The target was an insect (Neoptera) Complex 1 LYR protein domain-containing protein, or possibly one domain of it: MPAPGKLQVLTLYKALLREASKFPAYNFRMYGLRRVRDGFKINKSITDEAKIIEKYEEGIKSLDIIKRQVVISSLFRTDTLVIEKMQ

The starting binder was a nanobody: QVQLQESGGGLVQAGGSLRLSCAASGTIYDDDKMGWYRQAPGKERELVASIIFEDSINYADSVKGRFTISRDNAKNTVYLQMNSLKPEDTAVYYCAVDRLIPLDDDDDYYYWGQGTQVTVSS

A model of the two together, with the target as the first chain:
């Protein structure tokens, strides 16, 4: 598998940011956005093609995980807490 | 490089409204987190509201339901509509950009405006 280009890598980071921004709870959202930014800072200077492939594949897996976590968080955040405190 | 200029601050009576504007010069990306922060004398600067991707909005608990942040990408401008103002909202309000993925080596992660004073009298 050839190493992803700069555009593919940037597209992945933007997708990670978009998914992290969907967390309903502020603390999870800020943590997710920070983790994505920190990953970009650490990885942006990597030039070894094997390492770039490894980090790109890790990013793709992380994107899938975050998507599932956002769905789970959205299903349980608002309806339970708001209803319990509306009285 | 981004420069931010706030406007719309001033003196207003409790219960009143103000609309702050922040015009940005330079390039603003949709994945830039834009926001409003405030600092009262002797206090730490605190987040008031932030927006990323036009649809991910966060408010401090103290302003929820009263303040609305919005973003006009065509004008490179972020707004803060402040309703039902209270004396405890008195502060210098700062516009900020948190550039999460800077593309240029000489780009900064954070840009700040000069601030605009909001004073709410009782």
């Amino acid at each position: 598998m050839p190493a992803p280009g700069k555009l593919q890598v940037l597209t992945l980071y933007k997708a990670l940011l978009r998914e992290a921004s969907k967390f309903p709870a502020y603390n999870f959202r800020m943590y997710g956005l920070r983790r994505v930014r920190d990953g970009f800072k650490i990885n942006k200077s990597i030039t070894d093609e094997a390492k770039i492939i490894e980090k790109y594949e890790e990013g793709i897996k992380s994107l899938d995980i975050i998507k599932r976590q956002v769905v789970i968080s959205s299903l349980f955040r608002t309806d339970t807490l708001v209803i319990e405190k509306m009285q | 490089q981004v420069q931010l200029q706030e406007s719309g601050g001033g003196l207003v009576q409790a219960g009143g409204s103000l609309r702050l504007s922040c015009a940005a010069s330079g390039t603003i990306y949709d994945d830039d987190k834009m926001g409003w922060y405030r600092q009262a004398p002797g206090k730490e600067r605190e987040l008031v509201a932030s927006i990323i991707f036009e649809d991910s909005i966060n408010y401090a608990d103290s302003v929820k339901g009263r303040f609305t942040i919005s973003r006009d990408n065509a004008k490179n401008t972020v707004y803060l509509q402040m309703n039902s103002l209270k004396p405890e909202d008195t502060a210098v309000y700062y516009c900020a950009v948190d550039r999460l993925i800077p593309l240029d080596d000489d780009d900064d992660y954070y840009y700040w405006g000069q601030g605009t004073q909001v004073t709410v009298s009782s």

The site lay on a mostly helical, strongly basic face of the target. K14, R18, R29, R34, R37, K41 and K44 supplied the charge, interspersed with S21 and the aromatic or aliphatic Y13, L17, F23, Y26, M30, L33 and F40.

All structures and binding outcomes here were computed, and none was measured. Numbering runs sequentially along each chain and follows no antibody scheme. Each step put one substitution into the best design so far, called the reference. The first reference was the starting nanobody, which could not be placed on the target with confidence.

## Step 1: D98E

D98E lengthened an acidic CDR3 side chain by one methylene; the aspartate had no assignable partner. The substitution was predicted to reduce affinity for the target. The variant could not be placed reliably either, so no contact explained the loss.

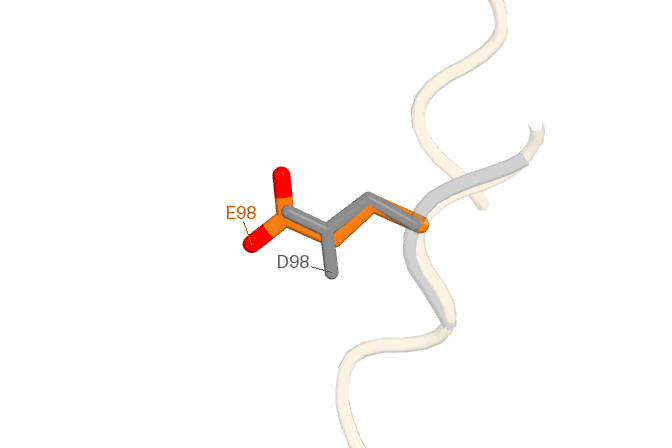
D98E with the old binder overlaid on the new pose, the old side chain gray and the new one orange; target residues, blue in these close-ups, are too distant to appear here. The close-ups each come from a single predicted structure, whose polar contacts are dashed; the discussion ignores those that don't recur across predictions.

## Step 2: D31G

D31G removed a CDR1 carboxylate whose contacts were likewise unknown. When it was introduced into the reference, modelled binding was weakened. The pose stayed uncertain, though losing negative charge against a basic target, or loosening the loop with glycine, could have been costly.

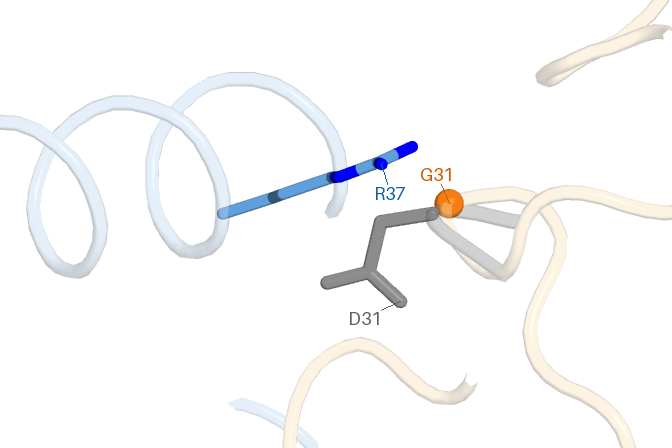
D31G with target R37, the old binder overlaid on the new pose.

## Step 3: L100K

In CDR3, L100 had no established partner and was exchanged for lysine. The binder bearing L100K was predicted to engage the target less tightly than the reference did. No trustworthy pose emerged, but trading a hydrophobe for a cation plausibly suited this positive surface poorly.

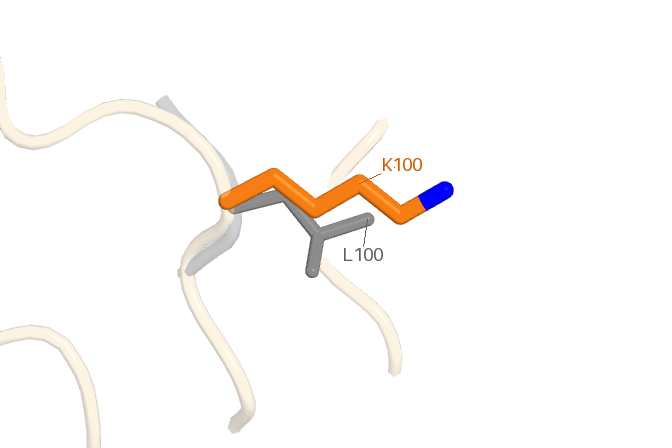
L100K, the old binder overlaid on the new pose, with no target residue in range.

## Step 4: D55E

D55E extended a CDR2 acid whose position on the target was undefined. As I read the prediction, it was a non-event for binding. E55 grazed target R18, apparently too lightly to matter, and the aspartate was retained.

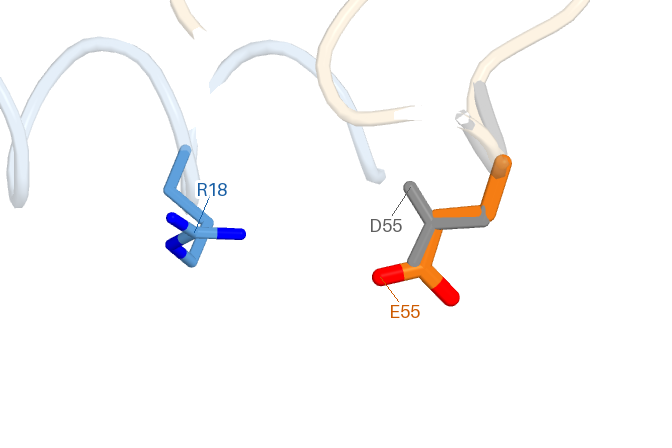
D55E beside target R18.

## Step 5: F53W

F53W swapped a CDR2 phenyl ring, with no known contacts, for the larger indole. For this substitution, the model expected binding to fall. The extra bulk may have been hard to accommodate, but without a reliable pose that remained a guess.

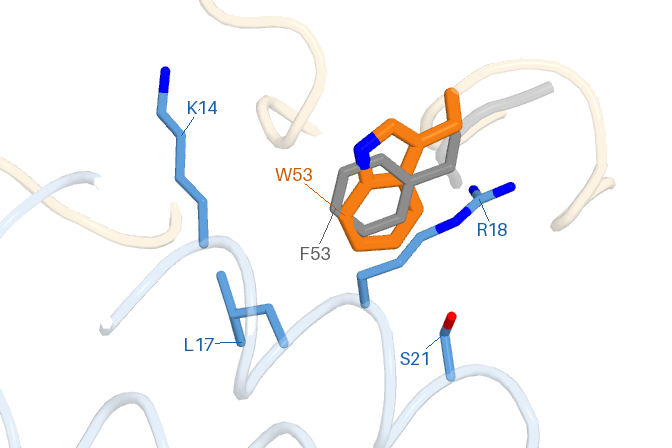
F53W with target K14, L17, R18 and S21.

## Step 6: D98L

D98L replaced the still unplaced CDR3 aspartate with a branched hydrophobe of similar shape. Predicted binding under D98L was impaired. The variant found no settled orientation, leaving the cause unresolved.

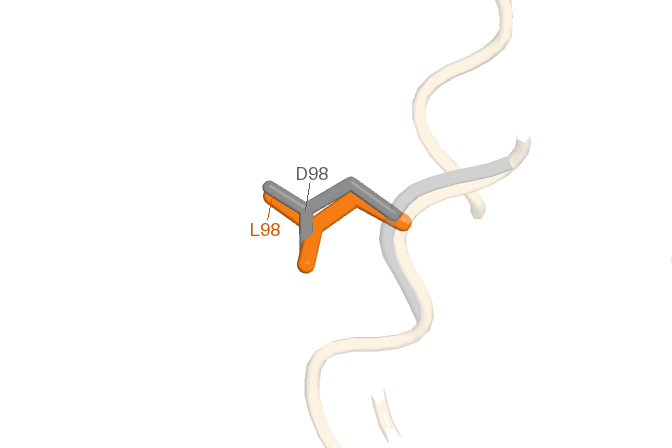
D98L, the old binder overlaid on the new pose, with no target residue near enough to draw.

## Step 7: Y110W

Y110, at the end of CDR3 and without defined contacts, became tryptophan. The substitution was computed to be neutral with respect to affinity. The larger ring did not settle the pose, and the starting design remained the reference.

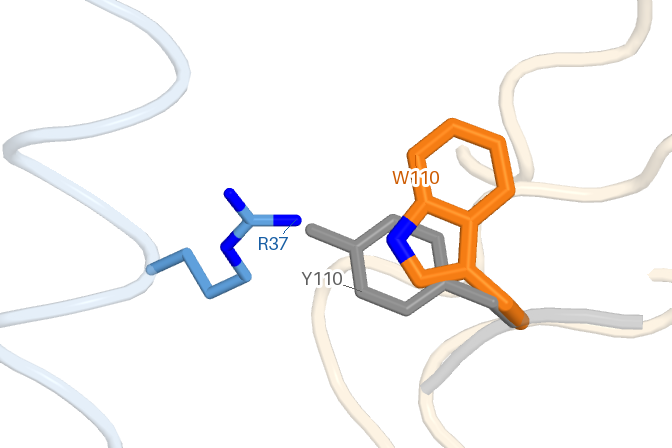
Y110W with target R37.

## Step 8: I101L

I101L moved the branch point of a CDR3 side chain one carbon outward; the isoleucine had no assignable contacts. When it was introduced into the reference, predicted binding was improved, and the variant became the new reference.

There was now a credible pose, with L101 nestled against target Y13, L17 and F40. Since the two isomers are similarly hydrophobic, I put the gain down to shape: leucine probably fitted this patch better, or let the loop adopt a more suitable backbone.

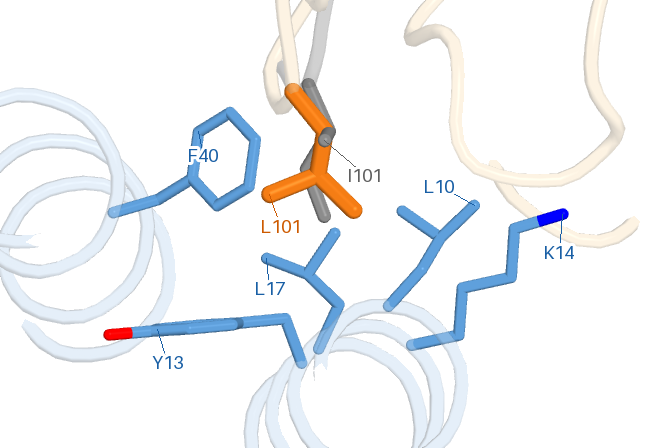
I101L with target L10, Y13, K14, L17 and F40.

## Step 9: D55E

D55E was tried on the new reference, where D55 formed a salt bridge with target R18. The binder bearing it was modelled to engage the target about as tightly as the reference did, and was not kept.

E55 maintained the bridge. Binder D30 also paired with R18, while binder Y109 lost a hydrogen bond to target K41. Either acid seemed able to reach the flexible arginine.

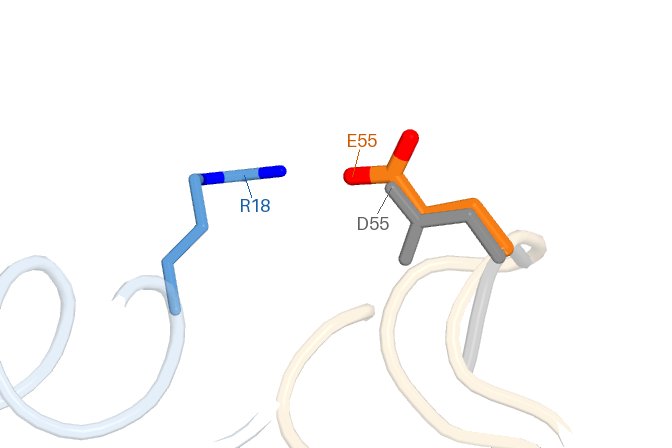
D55E and target R18.

## Step 10: I57L

I57L altered a CDR2 residue that only brushed target R29. To my eye, the computed result was a non-event for binding, so I57 stayed. Leucine made the same glancing contact, suggesting that branching mattered little at this edge. The hydrogen bond from binder Y109 to target K41 again disappeared without evident cost.

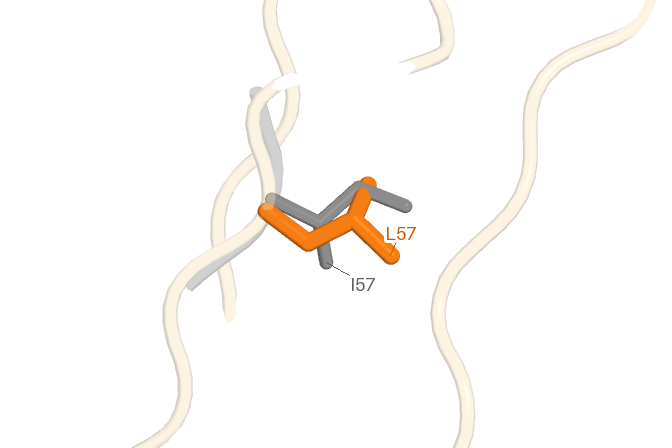
I57L, with no target residue close enough to show.

## Step 11: D98M

D98M put a flexible, uncharged side chain in place of the CDR3 aspartate, which now formed a salt bridge with target R37. The model expected binding to rise sharply, and D98M joined I101L in the reference.

M98 lay against target M30, and the surrounding interface shifted. Binder F53 gained contact with target K14, while binder N58 left target Y26 to rest on R29 and hydrogen-bond to the S21 backbone. Binder S56 gave up its bond to that backbone, and binder D31 came off target L17.

Methionine's unbranched, nonpolar reach probably suited M30. Hydrophobicity alone was not a safe explanation, since leucine had done poorly here, as had glutamate, although both were tried before I101L.

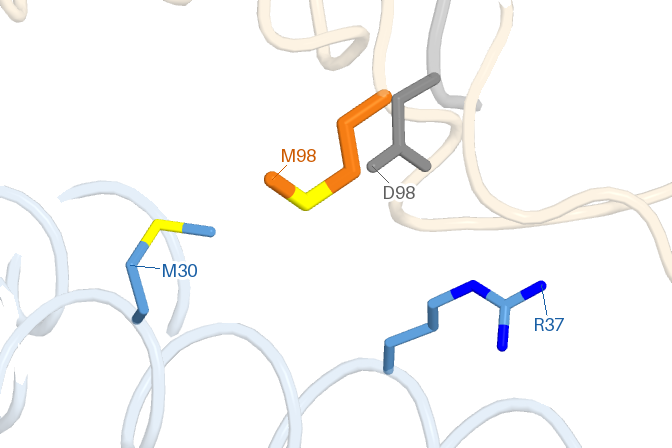
D98M with target M30 and R37.

## Step 12: P102I

P102I replaced a CDR3 proline that sat against target R37, F40 and K41 and hydrogen-bonded through its backbone to K44. Predicted binding under this substitution was severely impaired, and it was discarded. The complex no longer had a dependable pose. Proline's ring likely both supplied a compact packing surface and held the loop in shape, which isoleucine could not reproduce.

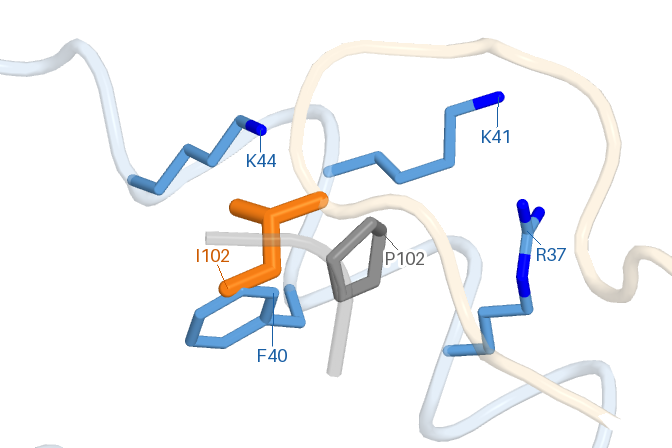
P102I overlaid on the reference pose, with target R37, F40, K41 and K44.

## Step 13: F53Q

F53Q put a polar amide where the CDR2 ring lay across target K14, L17 and R18. The substitution was predicted to reduce affinity greatly, and the binder could no longer be placed with confidence. The ring had probably covered L17 and the aliphatic stems of the two basic residues, a job ill suited to glutamine.

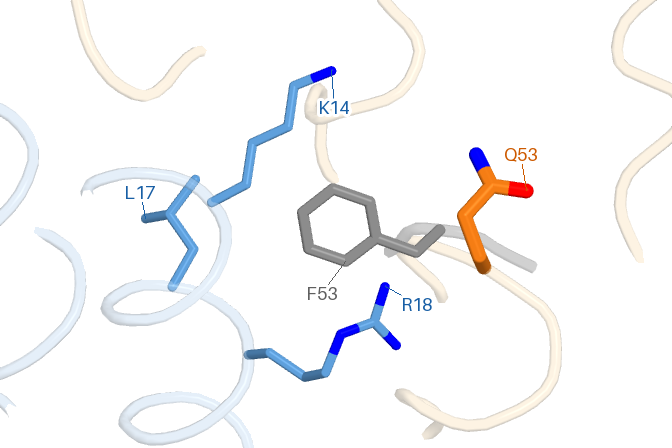
F53Q overlaid on the reference pose, with target K14, L17 and R18.

## Step 14: F53D

F53D exchanged the same ring, lying on target K14, L17 and R18, for a short acid. When it was introduced into the reference, modelled binding was drastically weakened, again without a reliable pose. Complementary charge apparently could not replace nonpolar packing. Together with the earlier tryptophan result, this suggested a preference for a hydrophobe of phenylalanine's size, and F53 stayed.

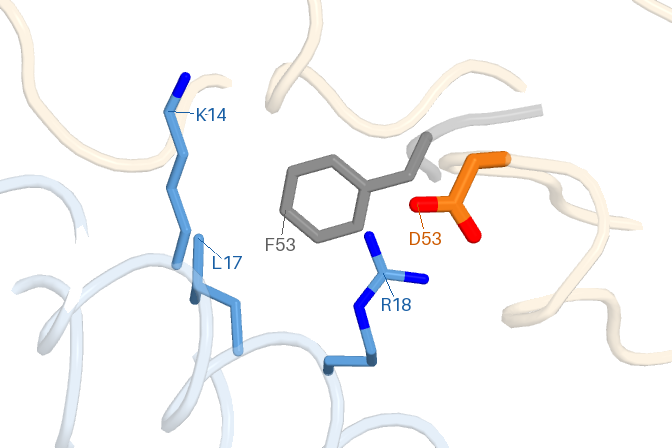
F53D overlaid on the reference pose, beside target K14, L17 and R18.

## Step 15: D104A

D104A trimmed away a CDR3 carboxylate that only skimmed target K44. The binder bearing it was predicted to engage the target far less tightly than the reference did, and was set aside.

A104 still skimmed K44, but distant contacts moved. Binder L47 left target Y26, and binder N58 returned there from target S21 and R29. Binder D31 and S56 regained target L17 and the S21 backbone, respectively. Much of the rearrangement seen with D98M was thus undone. D104 may have supported the loop's conformation or its long-range attraction to the target; its direct contact did not explain so large a loss.

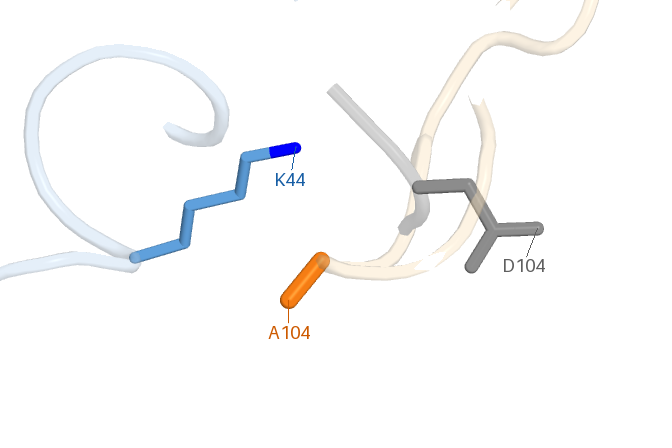
D104A with target K44.

## Step 16: K33L

K33L removed the charge from a CDR1 residue that leaned on the target's L33. The way I saw the prediction, it was a gain for binding, and it was carried into the reference.

The new leucine contacted target M30 instead, which binder M98 also touched. It probably consolidated that hydrophobic cluster while taking a positive charge away from a basic surface.

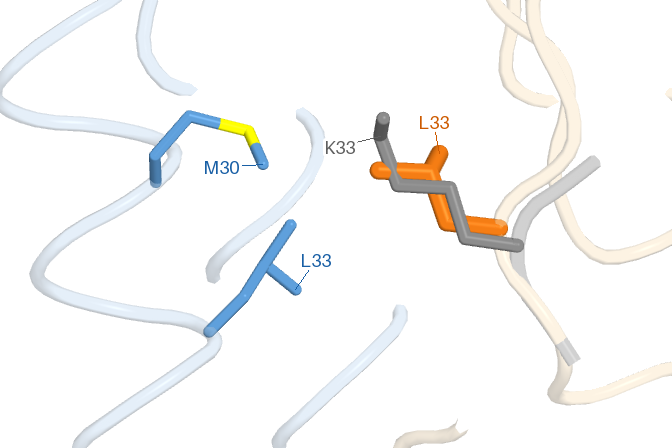
Binder K33L with target M30 and L33.

## Step 17: Y110E

Y110E introduced an acid where the CDR3 tyrosine made marginal contact with target M30. The model expected binding to hold, and the reference was unchanged. E110 found no lasting partner. With tryptophan also tolerated earlier, this position seemed peripheral, and extra negative charge there bought nothing.

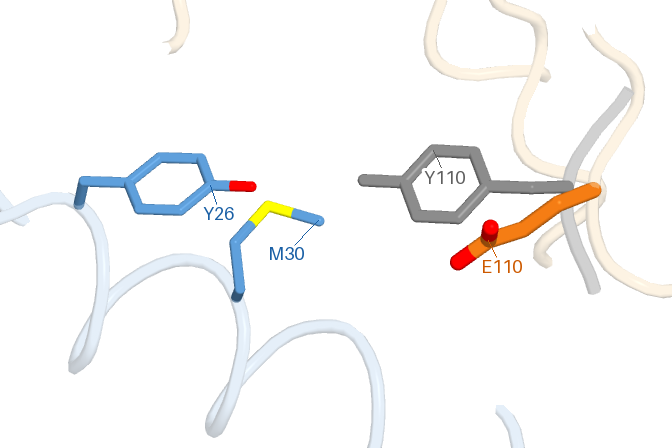
Y110E with target Y26 and M30.

## Step 18: D108E

D108E lengthened a CDR3 aspartate that had no persistent contact with the target. Computed binding under D108E was heavily impaired, so the aspartate was kept.

E108 had no stable partner either, but the loop's contacts changed. Binder L101 lost target L17, P102 lost target F40, and D105 lost its salt bridge to target K44. Binder L100 gained packing against target R37 and a backbone hydrogen bond to Y13, and binder S56 bonded to target S21, evidently without compensating. I suspect the shorter acid helped to organize CDR3.

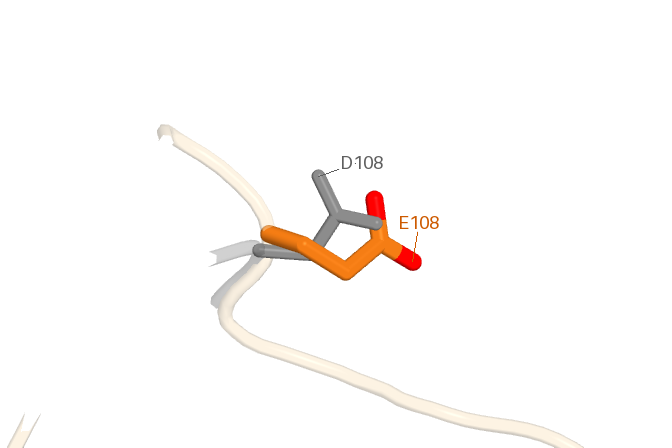
D108E, with no target residue within drawing distance.

## The resulting design

The best design was the reference from step 16, carrying K33L, D98M and I101L: QVQLQESGGGLVQAGGSLRLSCAASGTIYDDDLMGWYRQAPGKERELVASIIFEDSINYADSVKGRFTISRDNAKNTVYLQMNSLKPEDTAVYYCAVMRLLPLDDDDDYYYWGQGTQVTVSS

It was predicted to bind far better than the starting nanobody, with moderate confidence in the modelled interface.

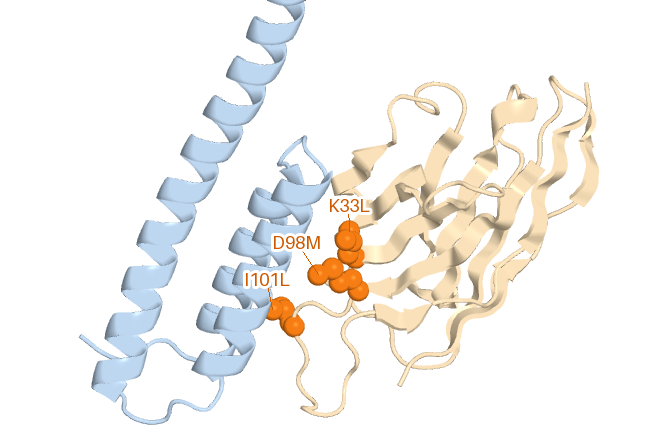
The whole final complex, with the target pale blue, the binder pale orange and the side chains introduced by K33L, D98M and I101L as orange spheres.

## What the target wanted

The predictions favored well-fitted nonpolar side chains on the exposed parts of these helices. In CDR3, L101 covered target Y13, L17 and F40, flanked by L100 on target L17 and L33, P102 on target R37, F40 and K41, and L103 on target F40. Binder M98 and L33 converged on target M30, with M98 also reaching R34, and binder F53 spanned target K14, L17 and R18. The best-supported choices were leucine at binder positions 33 and 101, methionine at 98, proline at 102 and phenylalanine at 53.

Around this packing, the favored design met basic residues with acids: binder D30 and D31 paired with target K14, D55 with target R18, and D105 with target K44, which also bonded to the backbone of binder P102 and L103. Glutamate served equally well at 55. Binder Y37 and L47 on target Y26, N58 on target S21 and R29, and Y109 on target R37 completed the interface, though none of these four was varied.

The predictions argued against making binder position 53 polar or bulkier, putting lysine at 100 or glycine at 31, or choosing by charge alone, since methionine outperformed a salt bridge at 98. They also favored leaving D104 and D108 intact. Positions 57 and 110 tolerated the substitutions tried, but those two CDR3 aspartates, despite making little or no contact with the target, were very costly to change.